Client: Which surface does this minibinder cover on its target, the phosphohistidine phosphatase SixA from Desulfuromonas?

Target: MKLYLMQHGQALSKQDDPERPLSREGVEQIKWTAKAVHRLGLNFDLVICSPKRRAHQTAALVCEKIRYPYSDIRELDVVLPDHEPKELLKHLDRFDGENLLIVGHLPHLSRLTSRLLGRDGDTVRFENGGLLCIELLPEGNLLTSMLTPDQLRLIAGG

Starting binder: SLENLNKEEALKEMKKLVKEAREQEKNGIDQAKTMDKVIIVFRVMKKFYTKEEMEEIIESFGLDPTERVYDVLQINLVHHDDDDN

Backbone model:
């Protein structure tokens, strides 16, 4: 199974908008990420996002580009910033598919990554709209790719 | 089927679906199937309307930016002129 991890796009501050939607820059950023995901030929059997508006907007932008149905996007509390990674992993025990996208937040994404790769305090640098892939294997999980938003934009031709 | 609507039928159906989605949000009803239909009809409307015309149509619905259907329509508008499709 391949687990794809994405941090939501740049969002407005709470001061500017209490719902913290994607900023104009964040929408453009995720437009490029979505185009890169499409050009890479990536498809997902399940897309999970947090219920936060910025995470849902990010997931929906990517999913529309790759023709993943809106109704199939799963909003789950288990990927909120302060939730424990093991809650998500419990949900994944029942998943039979090959490719999973999670659109989430820091610090949850960092803690999940550290747990999956077996490293205390080890960090992978997430950026808004970047894409990480971890392959889950019985013998040990592998970080197989890490694409920054700038790299994704170059893949998209932007 | 929604995929075969003409220009006038597609606009009429979009207005109906948007009203339906707003009622569902107000009443706490699941919007997933309605949003799938909004997306299908949006794709049909792209055959008849420019991005600018779509912007004007969406604006005419008088949506609050906090409504979920507003986000769905804006997301589809972002991809309107995408050259990969």
């Amino acid at each position: 199974m391949k687990l794809y991890l994405m941090q939501h796009g740049q969002a407005l501050s709470k001061q500017d908008d209490p719902e913290r939607p994607l900023s104009r820059e964040g929408v453009e950023q995720i437009k490029w990420t979505a185009k890169a995901v499409h050009r890479l030929g990536l498809n997902f059997d399940l897309v999970i996002c947090s219920p936060k508006r910025r995470a849902h907007q990010t997931a929906a932008l990517v999913c529309e580009k790759i023709r993943y149905p809106y109704s199939d996007i799963r909003e789950l509390d288990v990927v909120l910033p302060d939730h424990e990674p093991k809650e998500l992993l419990k949900h994944l025990d029942r998943f039979d598919g090959e490719n999973l996208l999670i659109v989430g937040h820091l610090p949850h994404l960092s803690r999940l990554t550290s747990r999956l790769l077996g490293r205390d305090g080890d960090t992978v640098r997430f950026e808004n709209g970047g894409l990480l892939c971890i392959e889950l294997l019985p013998e040990g999980n592998l970080l197989t790719s890490m694409l920054t938003p700038d790299q994704l934009r170059l893949i998209a031709g932007g | 089927s929604l995929e075969n609507l003409n220009k006038e039928e597609a606009l009429k159906e979009m207005k109906k679906l948007v009203k339906e989605a707003r009622e569902q949000e107000k009443n706490g009803i699941d919007q997933a199937k309605t949003m799938d239909k909004v997306i299908i009809v949006f794709r049909v409307m792209k055959k008849f309307y420019t991005k600018e015309e779509m912007e004007e149509i969406i604006e005419s619905f008088g949506l609050d930016p906090t409504e979920r259907v507003y986000d769905v329509l804006q997301i589809n508008l972002v991809h309107h002129d995408d050259d990969d499709n």

Consultant: A mostly helical face. The binder's second helix lies against target Y70 and S71, while its fourth runs from target R53 and H56 across A60 and L61 to E64 and K65. The structures are computed, so every effect on binding is a prediction, not a measurement.

Client: Binder R68, in the fourth helix, hydrogen-bonds to target H56 and Y70 and forms a salt bridge with E75. D84, in the binder's tail, touches target K35 and pairs with R39. Is R68S with D84K better, worse or equivalent?

Consultant: A far worse binder, by prediction. No reliable bound arrangement emerges. Both substitutions remove a salt bridge, so either could be responsible.

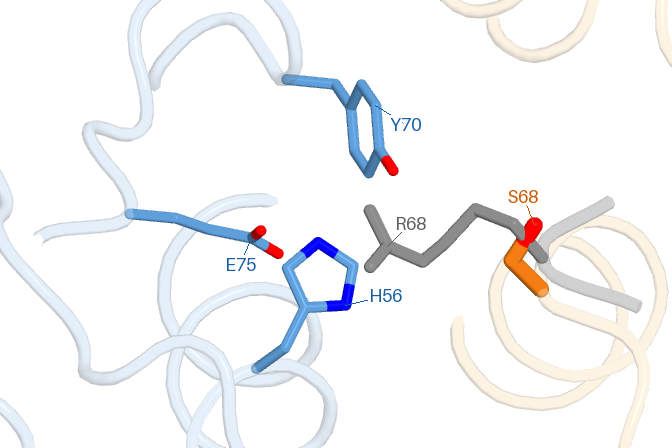
R68S overlaid on the earlier pose near target H56, Y70 and E75, with the old side chain gray, the new orange and target residues blue. Only one of the repeated predictions is pictured each time, with dashes for its possible hydrogen bonds; the description keeps to bonds found in a majority of the models.

Client: Binder R43, in the second helix, pairs with target E64 and rests against the like-charged R67. Is binding diminished by R43K with R68Y, which also replaces the partner of target E75?

Consultant: Yes, predicted binding is greatly diminished. The binder's placement becomes uncertain. Lysine keeps its charge whereas tyrosine has none, making R68Y the likelier culprit, though this pair cannot settle that.

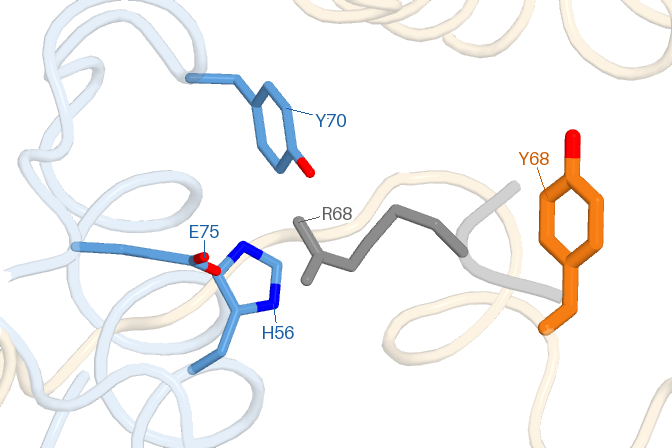
R68Y overlaid on the earlier pose, with target H56, Y70 and E75.

Client: N76, in the binder's fourth helix, leans on target E64. Which binds more strongly, N76R or the best design so far?

Consultant: The starting design, by a wide computed margin. Arginine beside glutamate sounds attractive, yet no convincing complex forms. It may be too bulky here, or compete with binder R43 for that glutamate.

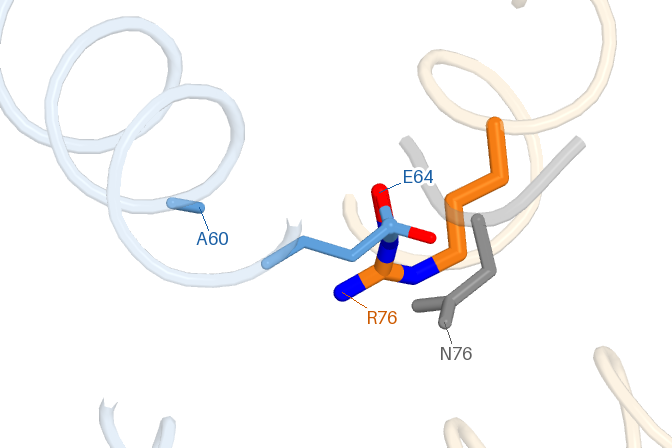
N76R beside target A60 and E64.

Client: Binder H79, late in that helix, hydrogen-bonds to the backbone of target L61 and touches E64 and K65. Does H79R, with R68N at the target E75 contact, weaken or strengthen the grip?

Consultant: It weakens the modelled grip severely, leaving no trustworthy contacts to read. Asparagine probably cannot reach the partners of binder R68, but H79R may contribute too.

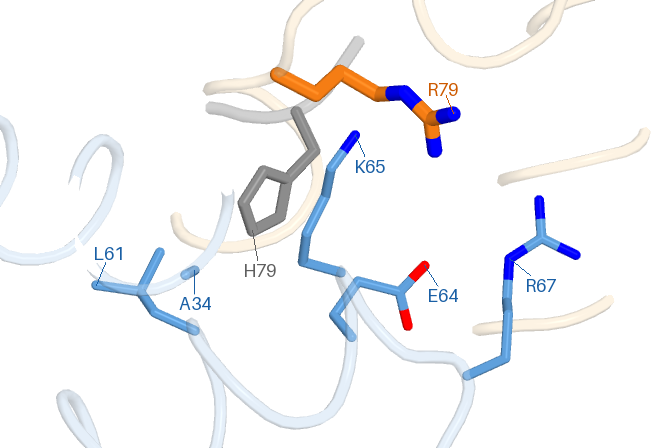
H79R overlaid on the earlier pose, with target L61, E64 and K65.

Client: D36, in the binder's second helix, hydrogen-bonds to both the backbone and side chain of target S71. Does D36S lose affinity when paired with D84N at the target R39 contact?

Consultant: Yes, much of the predicted affinity is lost, along with any well-defined placement. Serine may be too short for those bonds, and asparagine cannot form the tail's salt bridge. Their effects are not separated.

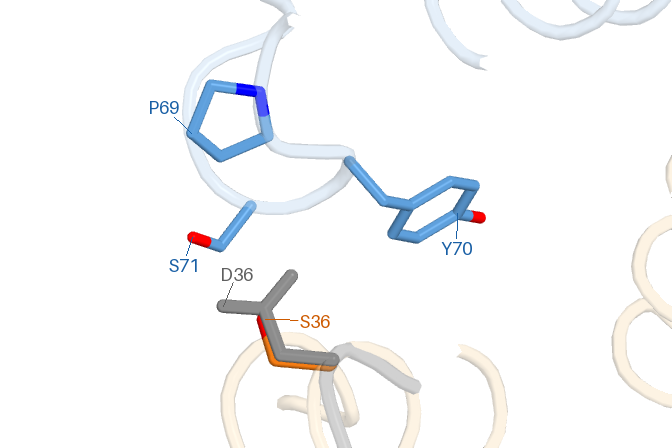
D36S overlaid on the earlier pose, with target P69, Y70 and S71.

Client: The binder's last residue, N85, only grazes target H38, K65 and R67. How would you evaluate N85D?

Consultant: A better binder in the prediction, so it is carried forward. The aspartate holds no lasting contact, so the contacts do not explain the gain. Distant attraction to the target's positive residues is one possibility.

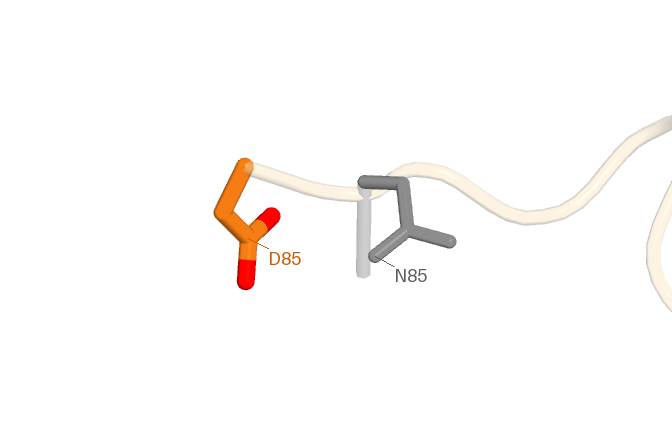
N85D with the old binder overlaid on the new pose, and no target residue near enough to draw.

Client: Binder D71, in the fourth helix, forms a salt bridge with target R53 and a hydrogen bond with Q57. Is binding diminished in D71T?

Consultant: Yes, computed binding is diminished. Threonine only brushes those partners, and binder T66 leaves target E19, although binder H79 picks up target K31. The position probably needs aspartate's negative charge.

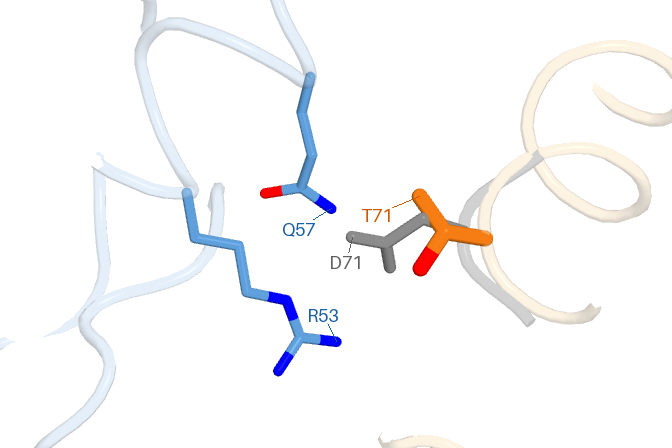
D71T beside target R53 and Q57.

Client: Binder H79 now touches target L61 and E64 and keeps its backbone bond, while binder D85 has no regular partner. How does H79I with D85N rank against the best design so far?

Consultant: The variant is predicted to bind more strongly and takes over, undoing N85D. Isoleucine gives up the hydrogen bond but contacts target K31, L61, E64 and K65. Binder H80 gains a bond to target E64, while binder V78 and D82 lose their target L61 contact and K65 salt bridge, respectively. Nonpolar packing against leucine and the lysine stems plausibly helps, though H79I is not isolated.

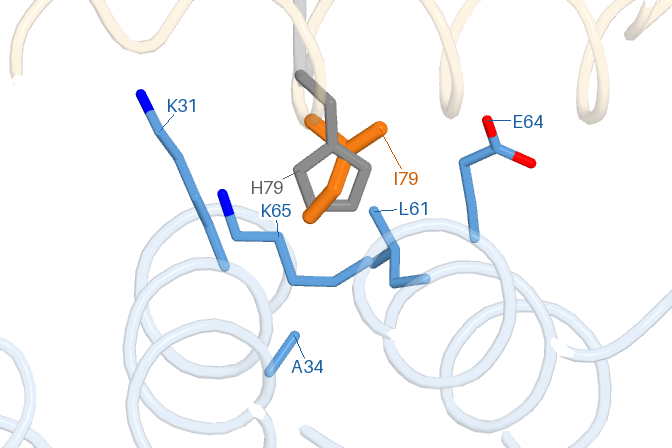
H79I among target K31, A34, L61, E64 and K65.

Client: Binder I39, in the second helix, sits against target Y70, and H80, in the binder's tail, has that bond to target E64. Does I39R with H80K weaken or strengthen the grip?

Consultant: It is expected to weaken it greatly. No dependable docking remains. A charge replacing the nonpolar contact with the ring could be costly, as could losing the histidine's bond.

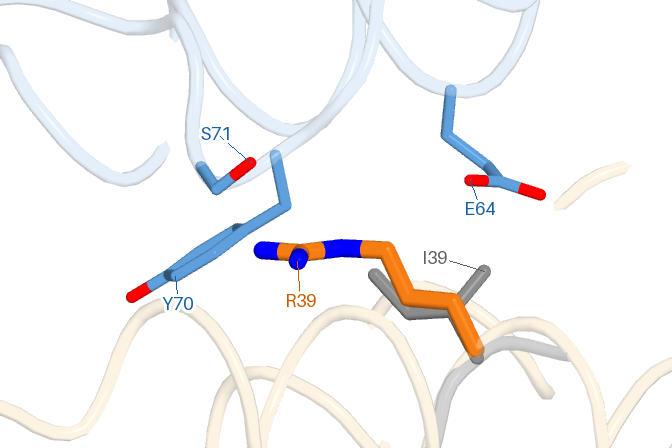
I39R overlaid on the earlier pose, with target E64, Y70 and S71.

Client: Binder D36 now bonds to the backbone of target Y70 as well as S71, and binder R68 still holds target H56, Y70 and E75. Does D36L with R68N lose affinity?

Consultant: Yes, the predicted loss is large, and the binder has no clear seat. Disrupting two polar networks around target Y70 together is the likely reason.

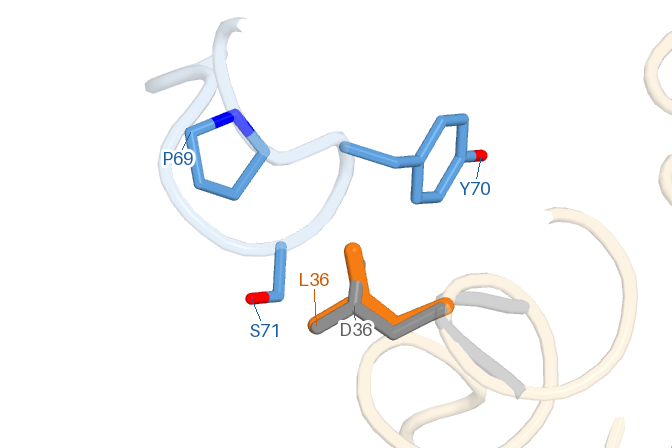
D36L overlaid on the earlier pose, with target P69, Y70 and S71.

Client: Evaluate R68Y alone, at those same contacts with target H56, Y70 and E75: better, worse or equivalent?

Consultant: Far worse, as modelled, with no credible bound position. This substitution is enough by itself, presumably because tyrosine cannot supply arginine's charge and several hydrogen-bond donors.

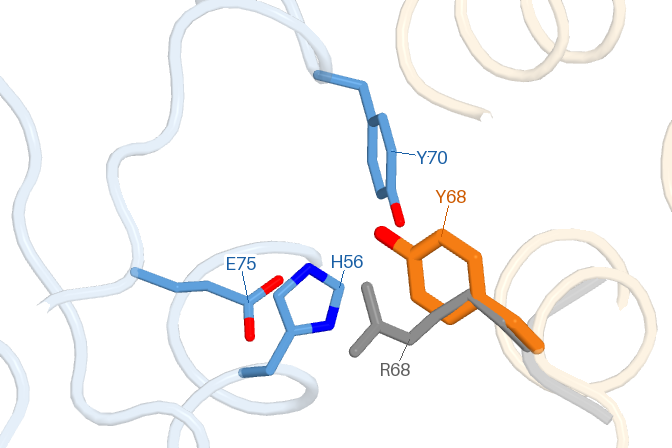
R68Y overlaid on the earlier pose, near target H56, Y70 and E75.

Client: Binder N76 touches target E64, and binder I79 lies among target K31, L61, E64 and K65. Is binding diminished by N76S with I79Y?

Consultant: No, predicted binding is enhanced, and both are kept. Tyrosine restores the bond to the backbone of target L61 while pressing against L61, E64 and K65. Serine has no consistent partner. Binder V78 trades target V27 for L61, and binder H80 releases target E64. The ring may fill the site better, or serine may make room; the credit cannot be divided.

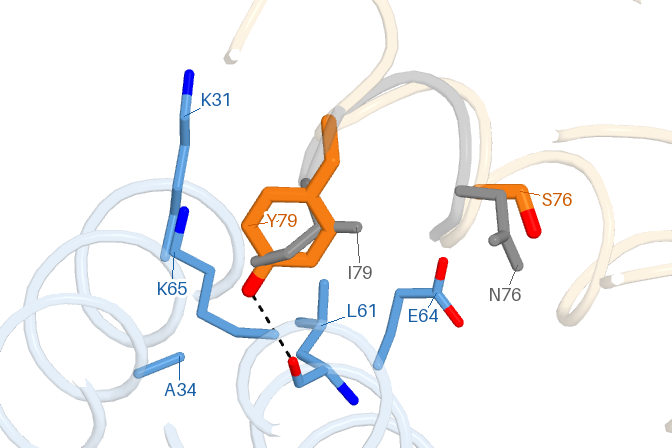
I79Y and N76S with target K31, A34, L61, E64 and K65.

Client: In this background, binder R68 keeps its bonds to target H56, Y70 and E75. Which binds more strongly, R68Y or the best design so far?

Consultant: The best design so far, by a large predicted margin. The new tyrosine merely skims target Y70 and E75. Binder T66 loses target E19, though binder Y79 gains target K31. Packing elsewhere apparently cannot replace the arginine's network.

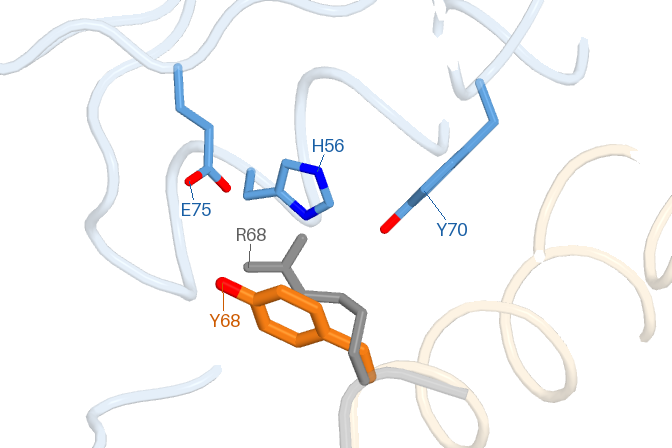
R68Y beside target H56, Y70 and E75.

Client: Binder P65, in the loop before the fourth helix, hydrogen-bonds through its backbone to target R53. Does P65V weaken or strengthen the grip?

Consultant: It weakens the computed grip. Valine keeps no stable contact, and binder T66 loses target E19. Binder E67 now pairs with target R53 but approaches the like-charged E19. Proline's rigidity probably holds the loop in a more useful shape.

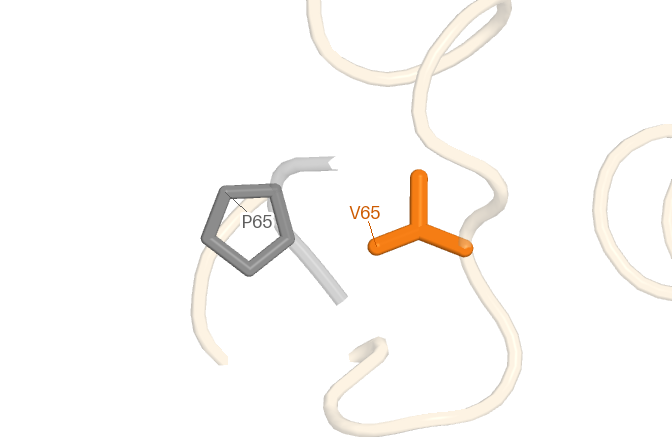
P65V with the old binder overlaid on the new pose, and no target residue near enough to draw.

Client: Binder D82, in the tail, currently has no regular partner. Does D82Q lose affinity when combined with P65W at the target R53 contact?

Consultant: Yes, predicted affinity falls sharply. Tryptophan finds no lasting contact, and glutamine only grazes target K31, W32 and K35. The loop's contacts shift as with valine, again suggesting a need for proline, though D82Q may add to the loss.

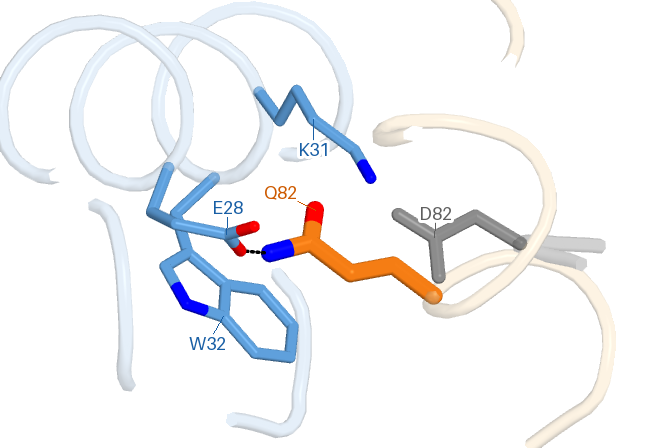
D82Q with the old binder overlaid on the new pose, near target E28, K31 and W32.

Client: How would you evaluate D36M alone, replacing the aspartate bonded to target Y70 and S71?

Consultant: A worse binder, by prediction. Methionine lies against target P69 and Y70 but makes none of those hydrogen bonds, and the packing seems insufficient compensation.

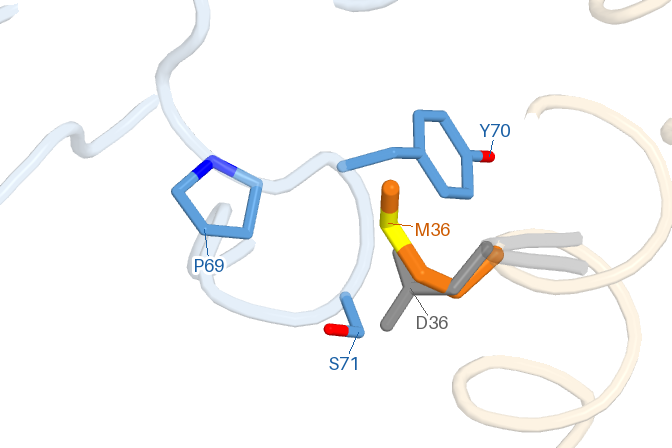
D36M beside target P69, Y70 and S71.

Client: Binder Y79 bonds to the backbone of target L61 and touches E64 and K65, while D83, in the binder's tail, has no settled contact. Rank Y79F with D83P against the best design so far.

Consultant: The variant appears stronger in the prediction and is kept. Phenylalanine loses the hydrogen bond but adds target K31 and K35 to L61, E64 and K65, so the hydroxyl looks dispensable. Proline has no persistent partner but may stiffen the tail. Either substitution could supply the gain.

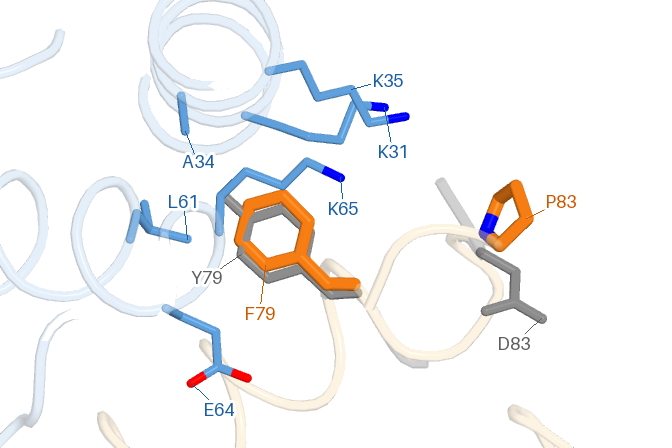
Y79F and D83P with target K31, K35, L61, E64 and K65.

Client: Which design is best overall?

Consultant: That last variant, which differs from the start by N76S, H79F and D83P. It is predicted to bind far better, with a confidently modelled interface.

Final binder: SLENLNKEEALKEMKKLVKEAREQEKNGIDQAKTMDKVIIVFRVMKKFYTKEEMEEIIESFGLDPTERVYDVLQISLVFHDDPDN

Client: And the remaining comparison with it?

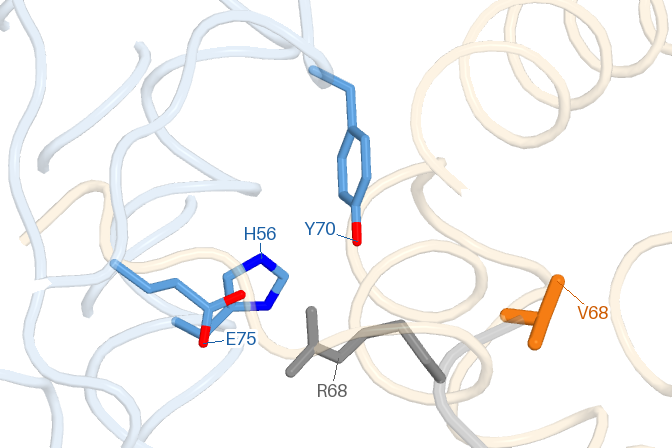

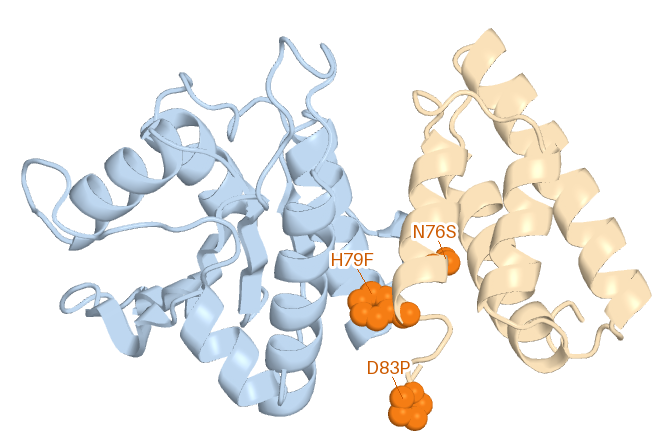